# Nanobody variants against small ribosomal subunit protein uS9

The target, small ribosomal subunit protein uS9: MDTINSIGRRKACTARVYFTKGNGKITVNGKEFKDYFPMVSIQGIILDPLKIAGAETTYDIKVTVSGGGFKGQSEAIRLAFARTLVKINEDNKKPLKEKKYLTRDSREVERKKFGKPKARKSFQFSKR

The starting nanobody, numbered sequentially along its chain: QVQLVESGGGMVQPGGSLRLSCAASGFIVSFLNMHWVRRAPGKGPEWVSTILSIGGTTYYADSVKGRFTISRDNAKNTLYLQMNSLKPEDTALYYCAKPRFADPSSTDYIGYWGQGTQVTVSS

The predicted pose of the binder on its target:
């Protein structure tokens, strides 16, 4: 069965992810996704690249993650998911890059240009 | 970079066969629904065939059922269209197509196409 994998690193966290065609099942370190990450806000961080790609129910994903706390782990997984979606289809690259999900630290990439007040700060989002 | 390169076209007599190939880069063929479309002279695009990423289920336009077979080779990242019992009305520029969006369940065949390969069926 075809498997596509990637690594994501964030601070002290390293995530390895393995995508196969399936129906949206995600396991993390051998546990079901929501059992490993019961916090809804953390789940949202991890799932957002899949929502952008329209792939929330398309792949079965195995995750192994280590280091740091849950927030760092979730960001490492988010990066790994985004990278894998680009490997599957490079058309995913633009929307994921616009959300800053393809860089380890988007502030370091953009810090010099956008250290601006609140009116522009809401760019983290998505209202645009 | 996403790229689709069709090949295998040519001139054949009615009743002949051709096998078209579509070499893909920048995406994984087996993870997307993939399509063949064709454009006859003076006409708009016509959907020919689809192979789904999940399950490998195949679909065909009524005009080609029983004569054409879509397939893929995952190791080569390549899509194929085997065309048998060709008729003059099959004359067209043939394209492989992938969904424009990353959603592998999309059935959008008007997304990204290659340059096409010409198939001409005449006596």
């Amino acid at each position: 069965m075809d498997t596509i994998n990637s690594i994501g690193r964030r601070k002290a966290c390293t995530a390895r992810v393995y995508f196969t065609k399936g129906n949206g099942k995600i396991t993390v370190n051998g546990k079901e996704f929501k059992d490993y990450f019961p916090m809804v806000s953390i789940q949202g961080i991890i799932l957002d690249p899949l929502k952008i790609a329209g792939a929330e129910t398309t792949y079965d994903i195995k995750v192994t993650v280590s280091g740091g706390g849950f927030k760092g782990q979730s960001e490492a997984i988010r990066l790994a998911f985004a990278r894998t979606l680009v490997k599957i289809n490079e058309d995913n690259k633009k929307p994921l890059k616009e959300k800053k999900y393809l860089t380890r630290d988007s502030r370091e990439v953009e810090r010099k240009k956008f250290g601006k007040p609140k009116a522009r700060k809401s760019f983290q989002f998505s209202k645009r | 970079q996403v790229q689709l390169v069709e090949s295998g076209g040519g001139m054949v007599q009615p009743g002949g066969s051709l096998r078209l190939s579509c070499a893909a880069s920048g995406f994984i063929v087996s993870f997307l629904n993939m399509h063949w479309v064709r454009r006859a002279p003076g006409k708009g695009p016509e959907w020919v065939s689809t192979i789904l990423s999940i399950g490998g289920t195949t679909y065909y336009a009524d005009s080609v059922k029983g004569r054409f077979t879509i397939s893929r080779d995952n190791a080569k990242n390549t899509l194929y269209l085997q065309m048998n019992s060709l008729k003059p009305e099959d004359t067209a520029l043939y394209y492989c197509a992938k969904p424009r969006f990353a959603d592998p369940s999309s059935t959008d065949y008007i997304g990204y196409w290659g340059q096409g390969t010409q198939v001409t069926v005449s006596s």

All structures and outcomes here are computed predictions, and none comes from an experiment.

## A102W and P104R

What happens when CDR3 takes two larger side chains, A102W and P104R? The modelled interaction is about as strong as before, so the start remains the baseline. Ala102 only grazes the target, and tryptophan finds no lasting partner there. Arg104 trades proline's packing on target Thr58 for a light touch on Ala53 and Gly54.

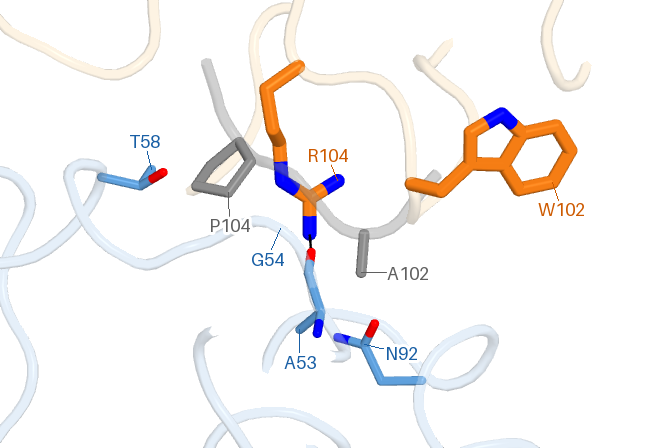
A102W and P104R, with old side chains gray and new ones orange, near target Ala53, Gly54, Thr58 and Asn92 in blue. Each close-up shows one of several predicted models, with close polar atoms joined by dashes; only those that persist from model to model count as bonds in the text.

## I28D and L32T

How does CDR1 respond to the polar substitutions I28D and L32T? The calculation strongly disfavors them. Ile28 normally rests against target Ile4 and Ile88, and Leu32 against target Asn89. The variant cannot be placed reliably, but burying a charge between two isoleucines is a plausible cost.

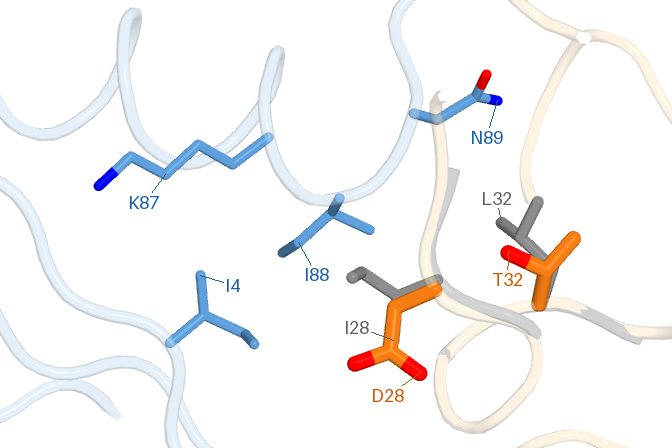
I28D and L32T, overlaid on the baseline pose near target Ile4, Ile88 and Asn89.

## D103M and Y112K

What about D103M and Y112K in CDR3? This variant is far superior by the score and becomes the baseline. Tyr112 has no stable contact, whereas Lys112 forms a salt bridge with target Asp91, and framework Val2 now meets target Glu90 and Asp91. Met103 loses aspartate's faint contacts, so the new charge pair is the likelier explanation, though it is not isolated.

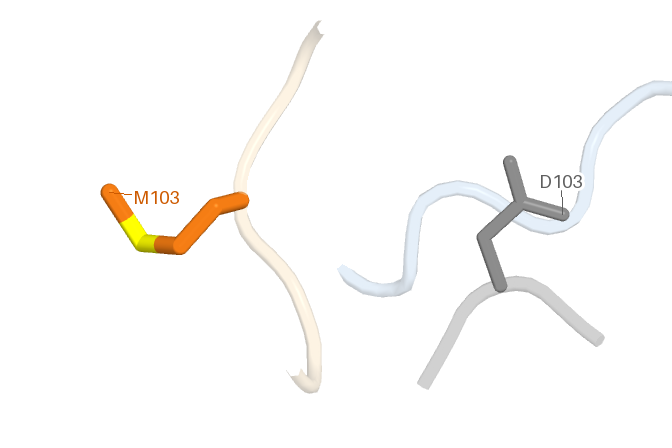
D103M, with no target residue close enough to be drawn.

## F101G and M103D

Where do F101G and M103D take CDR3? The modelled interaction gets weaker. Glycine gives up Phe101's packing against target Asp91 and Pro95, the pose shifts, and binder Lys112 loses its packing too. Asp103 settles against target Gly54, apparently without making up the difference.

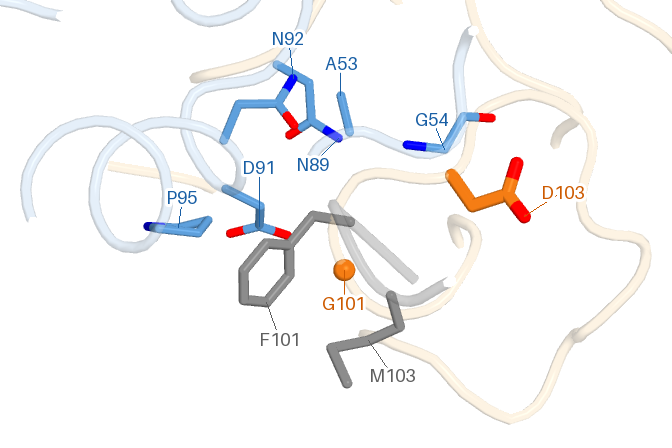
F101G and M103D near target Gly54, Asp91 and Pro95.

## Y109D and K112Y

What follows from Y109D and K112Y in the same loop? The pair is predicted to be harmful. Position 109 holds no lasting contact with either side chain, while tyrosine at 112 forfeits the salt bridge to target Asp91. That loss may matter in this baseline, although the added negative charge could also contribute.

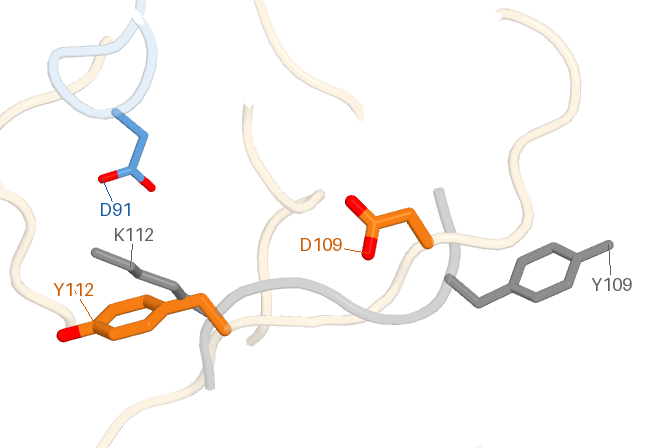
Y109D and K112Y, shown with target Asp91.

## F31H and K112V

How do F31H in CDR1 and K112V in CDR3 fare? We expect a much weaker binder. Phe31 nestles among target Asp2, Ile4, Thr20, Lys21, Tyr59 and Ile88. The smaller, more polar histidine keeps only part of that packing in a shifted pose, and valine cannot form a salt bridge with target Asp91. Either loss could be responsible.

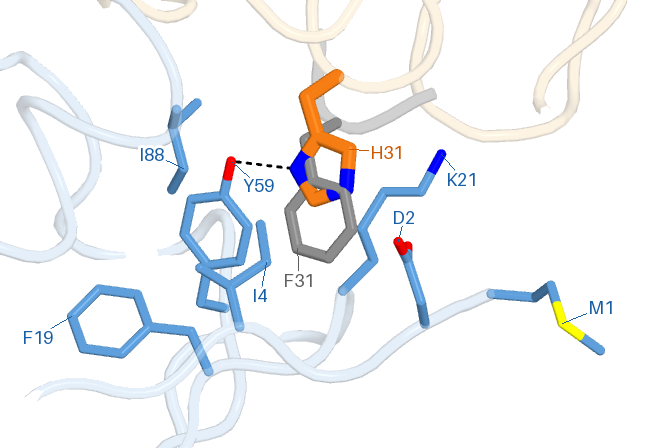
F31H among target Asp2, Ile4, Lys21, Tyr59 and Ile88.

## I28L and S53V

What do I28L in CDR1 and S53V in CDR2 do? They leave the variant inferior by the score. Leu28 still reaches target Ile4 but loses isoleucine's packing and backbone hydrogen bond with Ile88. Val53 gains packing on target Lys21 and Thr58, yet the pose moves and binder Gly26 and Phe27 lose contacts. Side-chain branching at 28 may help seat CDR1.

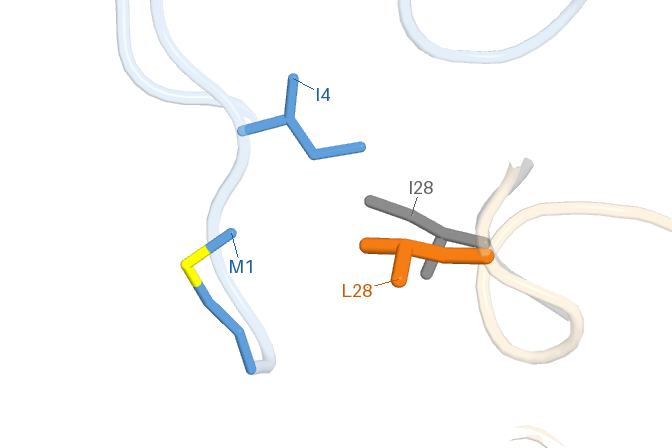
I28L beside target Met1 and Ile4.

## F31N and S53W

And if CDR1 takes F31N while CDR2 takes S53W? The combination is predicted to be very harmful, and no dependable pose emerges. Asparagine probably cannot reproduce Phe31's broad nonpolar packing. Ser53 only brushes target Lys21, and we cannot tell what tryptophan does in its place.

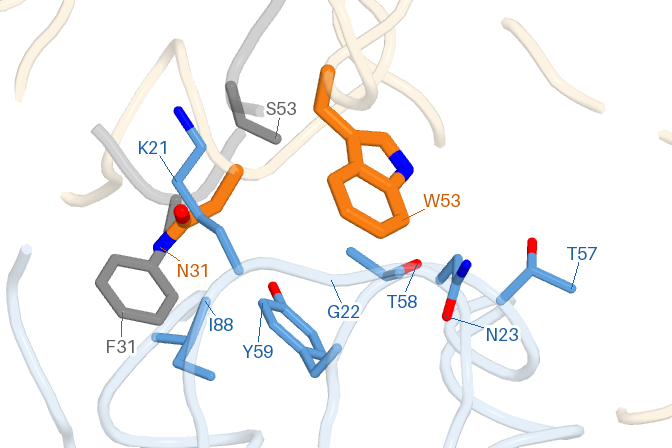
F31N and S53W, shown with target Lys21, Thr58, Tyr59 and Ile88.

## F101G and S105D

What comes of pairing F101G with S105D in CDR3? The calculation disfavors it. Neither serine nor aspartate at 105 engages the target steadily. Removing the ring at 101 again costs packing on target Asp91 and Pro95, and binder Lys98 loses its hydrogen bond to target Asn89. Glycine's flexibility may loosen the loop.

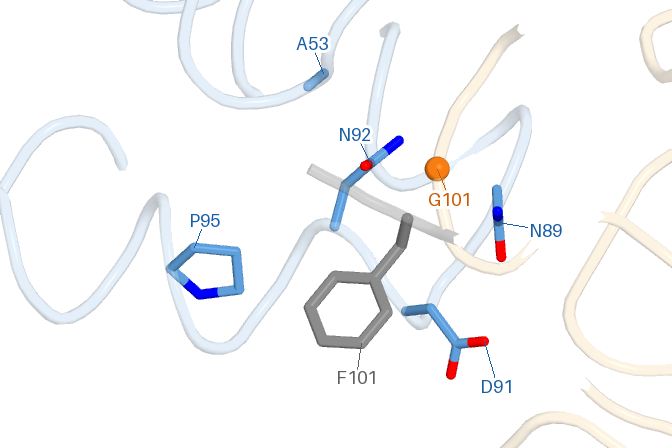
F101G near target Asn89, Asp91 and Pro95.

## S53Y and A102N

How do S53Y in CDR2 and A102N in CDR3 compare with the baseline? The modelled interaction gets stronger, and both are carried forward. Both old side chains only skim the target. Tyr53 lies against target Lys21 and Thr58 and hydrogen-bonds to the backbone of Gly22 and Thr58, while Asn102 bonds to target Thr58 and Tyr59. Longer side chains with polar tips may suit this patch, though their contributions are not separated.

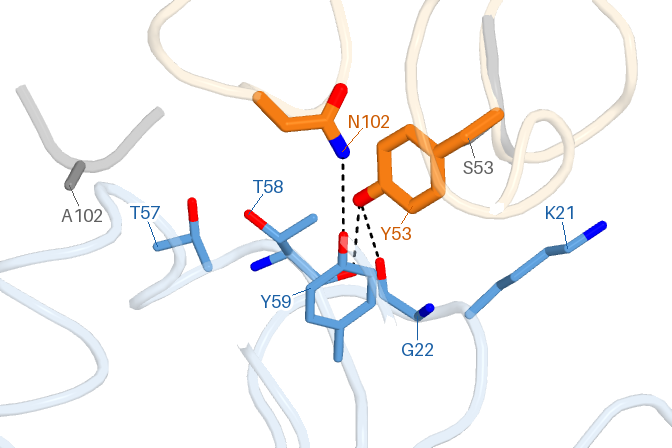
S53Y and A102N beside target Lys21, Gly22, Thr58 and Tyr59.

## F31E and F101P

What should we expect from F31E in CDR1 and F101P in CDR3? A far weaker binder is predicted, with no trustworthy pose. Glutamate would bring charge to Phe31's site beside target Ile4 and Ile88. Proline removes a ring that now rests on target Ala53 and Gly54, and it may also distort the loop.

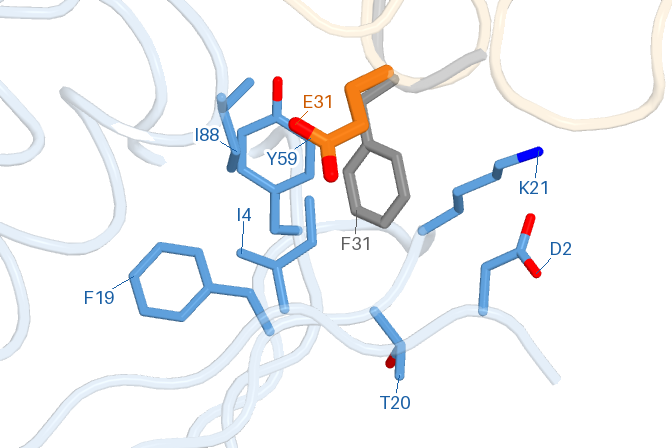
F31E, overlaid on the baseline pose among target Ile4, Lys21, Tyr59 and Ile88.

## Y53A and F101G

What is the effect of Y53A in CDR2 with F101G in CDR3? By the score, the variant is far inferior. Alanine loses Tyr53's packing and hydrogen bonds, scarcely reaching target Lys21. Gly101 gains a backbone hydrogen bond to target Asn89 but gives up packing on Ala53 and Gly54. The new bond seems a poor exchange for two rings.

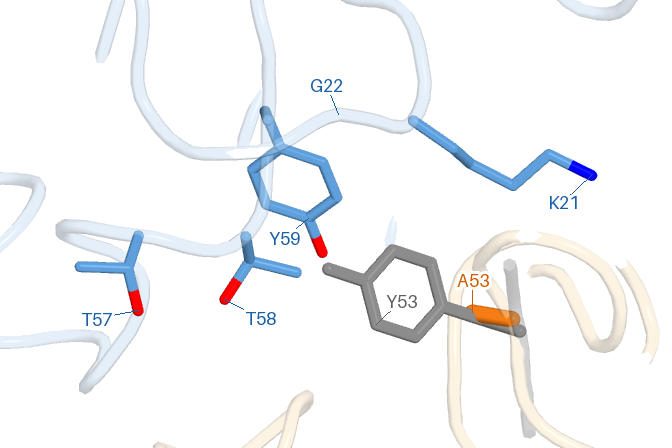
Y53A near target Lys21, Gly22 and Thr58.

## K98S and M103Y

How does CDR3 take K98S and M103Y? The modelled interaction weakens. Lys98 lies along target Asn89 and pairs with Asp91, and the short, neutral serine does neither. Tyr103, like methionine, merely grazes target Gly54, which makes the missing lysine the more plausible cause.

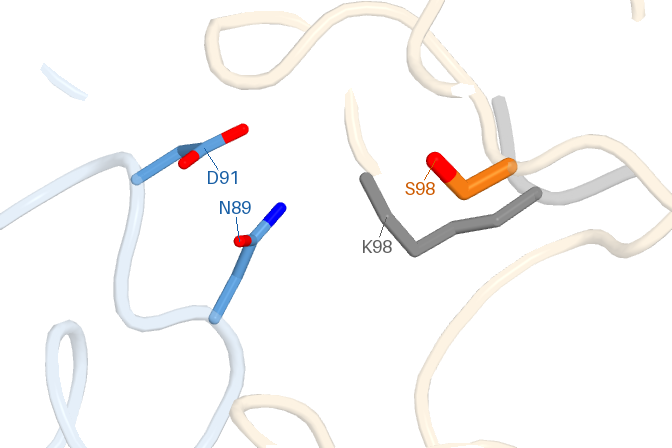
K98S beside target Asn89 and Asp91.

## N102A and K112Y

What about N102A and K112Y, both in CDR3? Together they are predicted to be harmless, with no clear gain, so the baseline stays. Ala102 loses asparagine's hydrogen bonds but gains a backbone bond to target Ala53 and packing on Tyr59. Tyr112 again drops the salt bridge to target Asp91. The new contacts may compensate, or this baseline may depend less on that bridge.

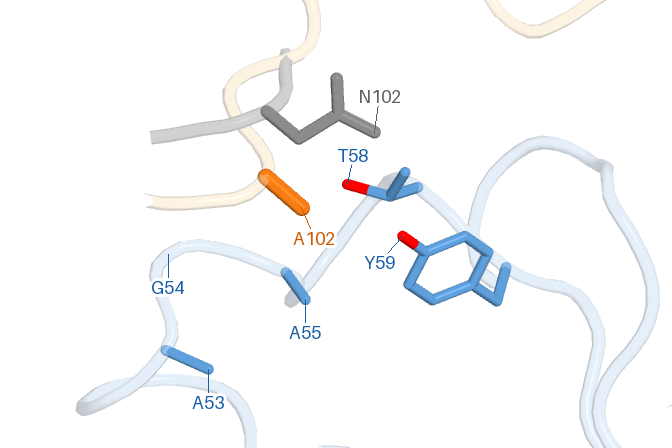
N102A near target Ala53, Thr58 and Tyr59.

## Y53I and K112R

Where do Y53I in CDR2 and K112R in CDR3 lead? The variant is heavily disfavored by the calculation. Ile53 packs against target Lys21, Thr58 and Tyr59 but has no hydroxyl to bond with the backbone. Arg112 keeps the salt bridge to target Asp91 without lysine's packing. Tyrosine's hydrogen bonds may therefore matter, although arginine could share the blame.

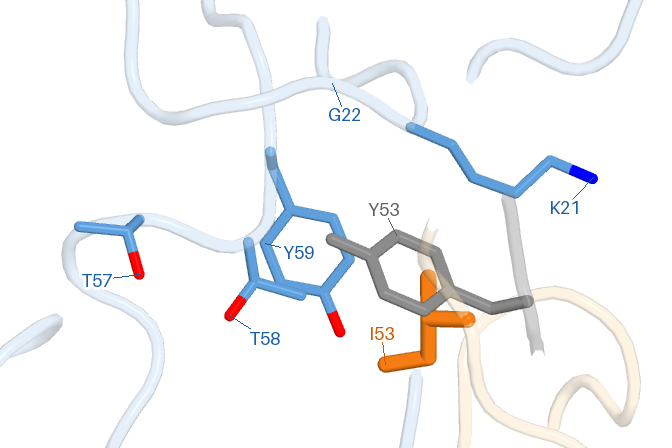
Y53I beside target Lys21, Gly22, Thr58 and Tyr59.

## M103D and Y109D

What happens when CDR3 takes M103D and Y109D? The pair is predicted to be helpful and joins the baseline. Where methionine only brushes target Gly54, Asp103 packs against it and makes a backbone hydrogen bond. Neighboring Asn102 gains a backbone bond to target Ala53, while position 109 still has no steady partner. The loop may simply sit better. Each substitution appeared earlier in an inferior variant, so its companions seem to matter.

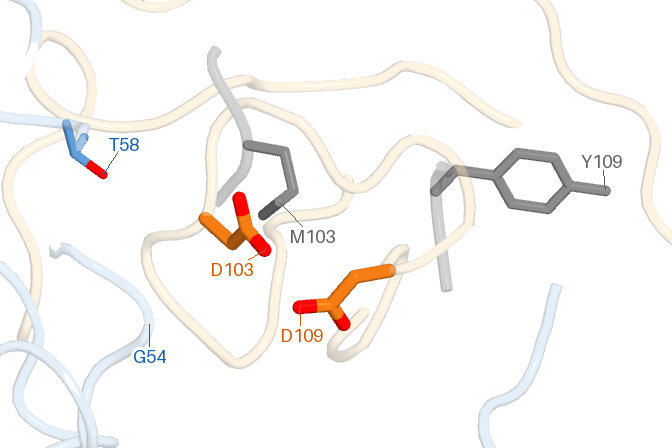
M103D and Y109D, shown with target Gly54 and Thr58.

## Y53S and G56D

How does CDR2 respond to Y53S and G56D? The modelled interaction becomes much weaker. Serine keeps a hydroxyl but appears too short to reproduce tyrosine's packing or its bonds to target Gly22 and Thr58. Asp56 adds only a glancing contact with target Lys21 where glycine had none, and binder Ile54 and Asn102 lose contacts.

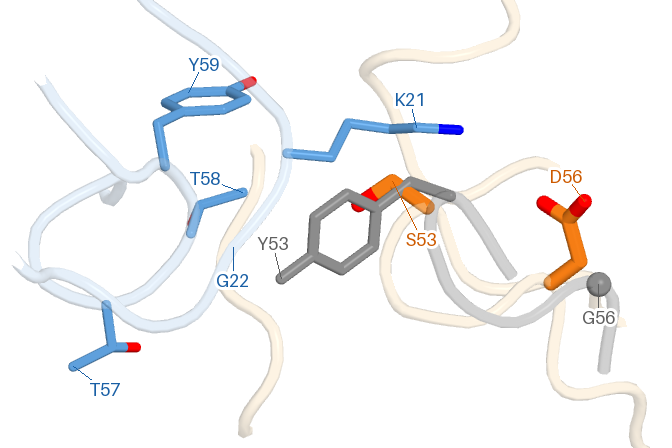
Y53S and G56D near target Lys21, Gly22, Thr58 and Tyr59.

## S53Y, A102N, Y109D and Y112K

Which design is best overall? It carries these four substitutions, with position 103 back at its original aspartate. It is far superior to the start by the score, and its interface is predicted with confidence.

Its sequence: QVQLVESGGGMVQPGGSLRLSCAASGFIVSFLNMHWVRRAPGKGPEWVSTILYIGGTTYYADSVKGRFTISRDNAKNTLYLQMNSLKPEDTALYYCAKPRFNDPSSTDDIGKWGQGTQVTVSS

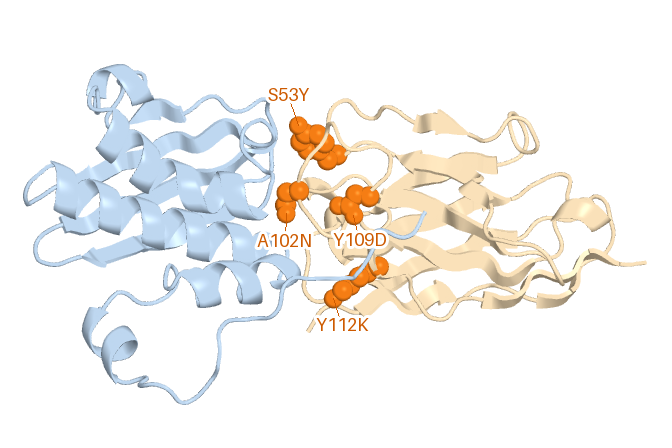
The final complex, with the target pale blue, the binder pale orange and side chains that differ from the start as orange spheres.

So what does this target want from a binder? In CDR1, the predictions favor nonpolar packing: Ile28 against target Ile4 and Ile88, and Phe31 among those residues, Lys21 and Tyr59. In CDR2 they favor Tyr53, which combines a packing ring with a hydroxyl that reaches the target backbone.

In CDR3 they favor Lys98 and Lys112 beside target Asp91, although Lys112 is dispensable in one setting. Binder Asn102 and Asp103 add hydrogen bonds around target Ala53, Gly54 and Thr58, and alanine at 102 is tolerated in one pairing.

The predictions disfavor variants with polar residues at 31, aspartate or even leucine at 28, small or purely aliphatic replacements for Tyr53, serine at 98, and glycine or proline at 101. Because the substitutions all come in pairs, each preference remains an inference.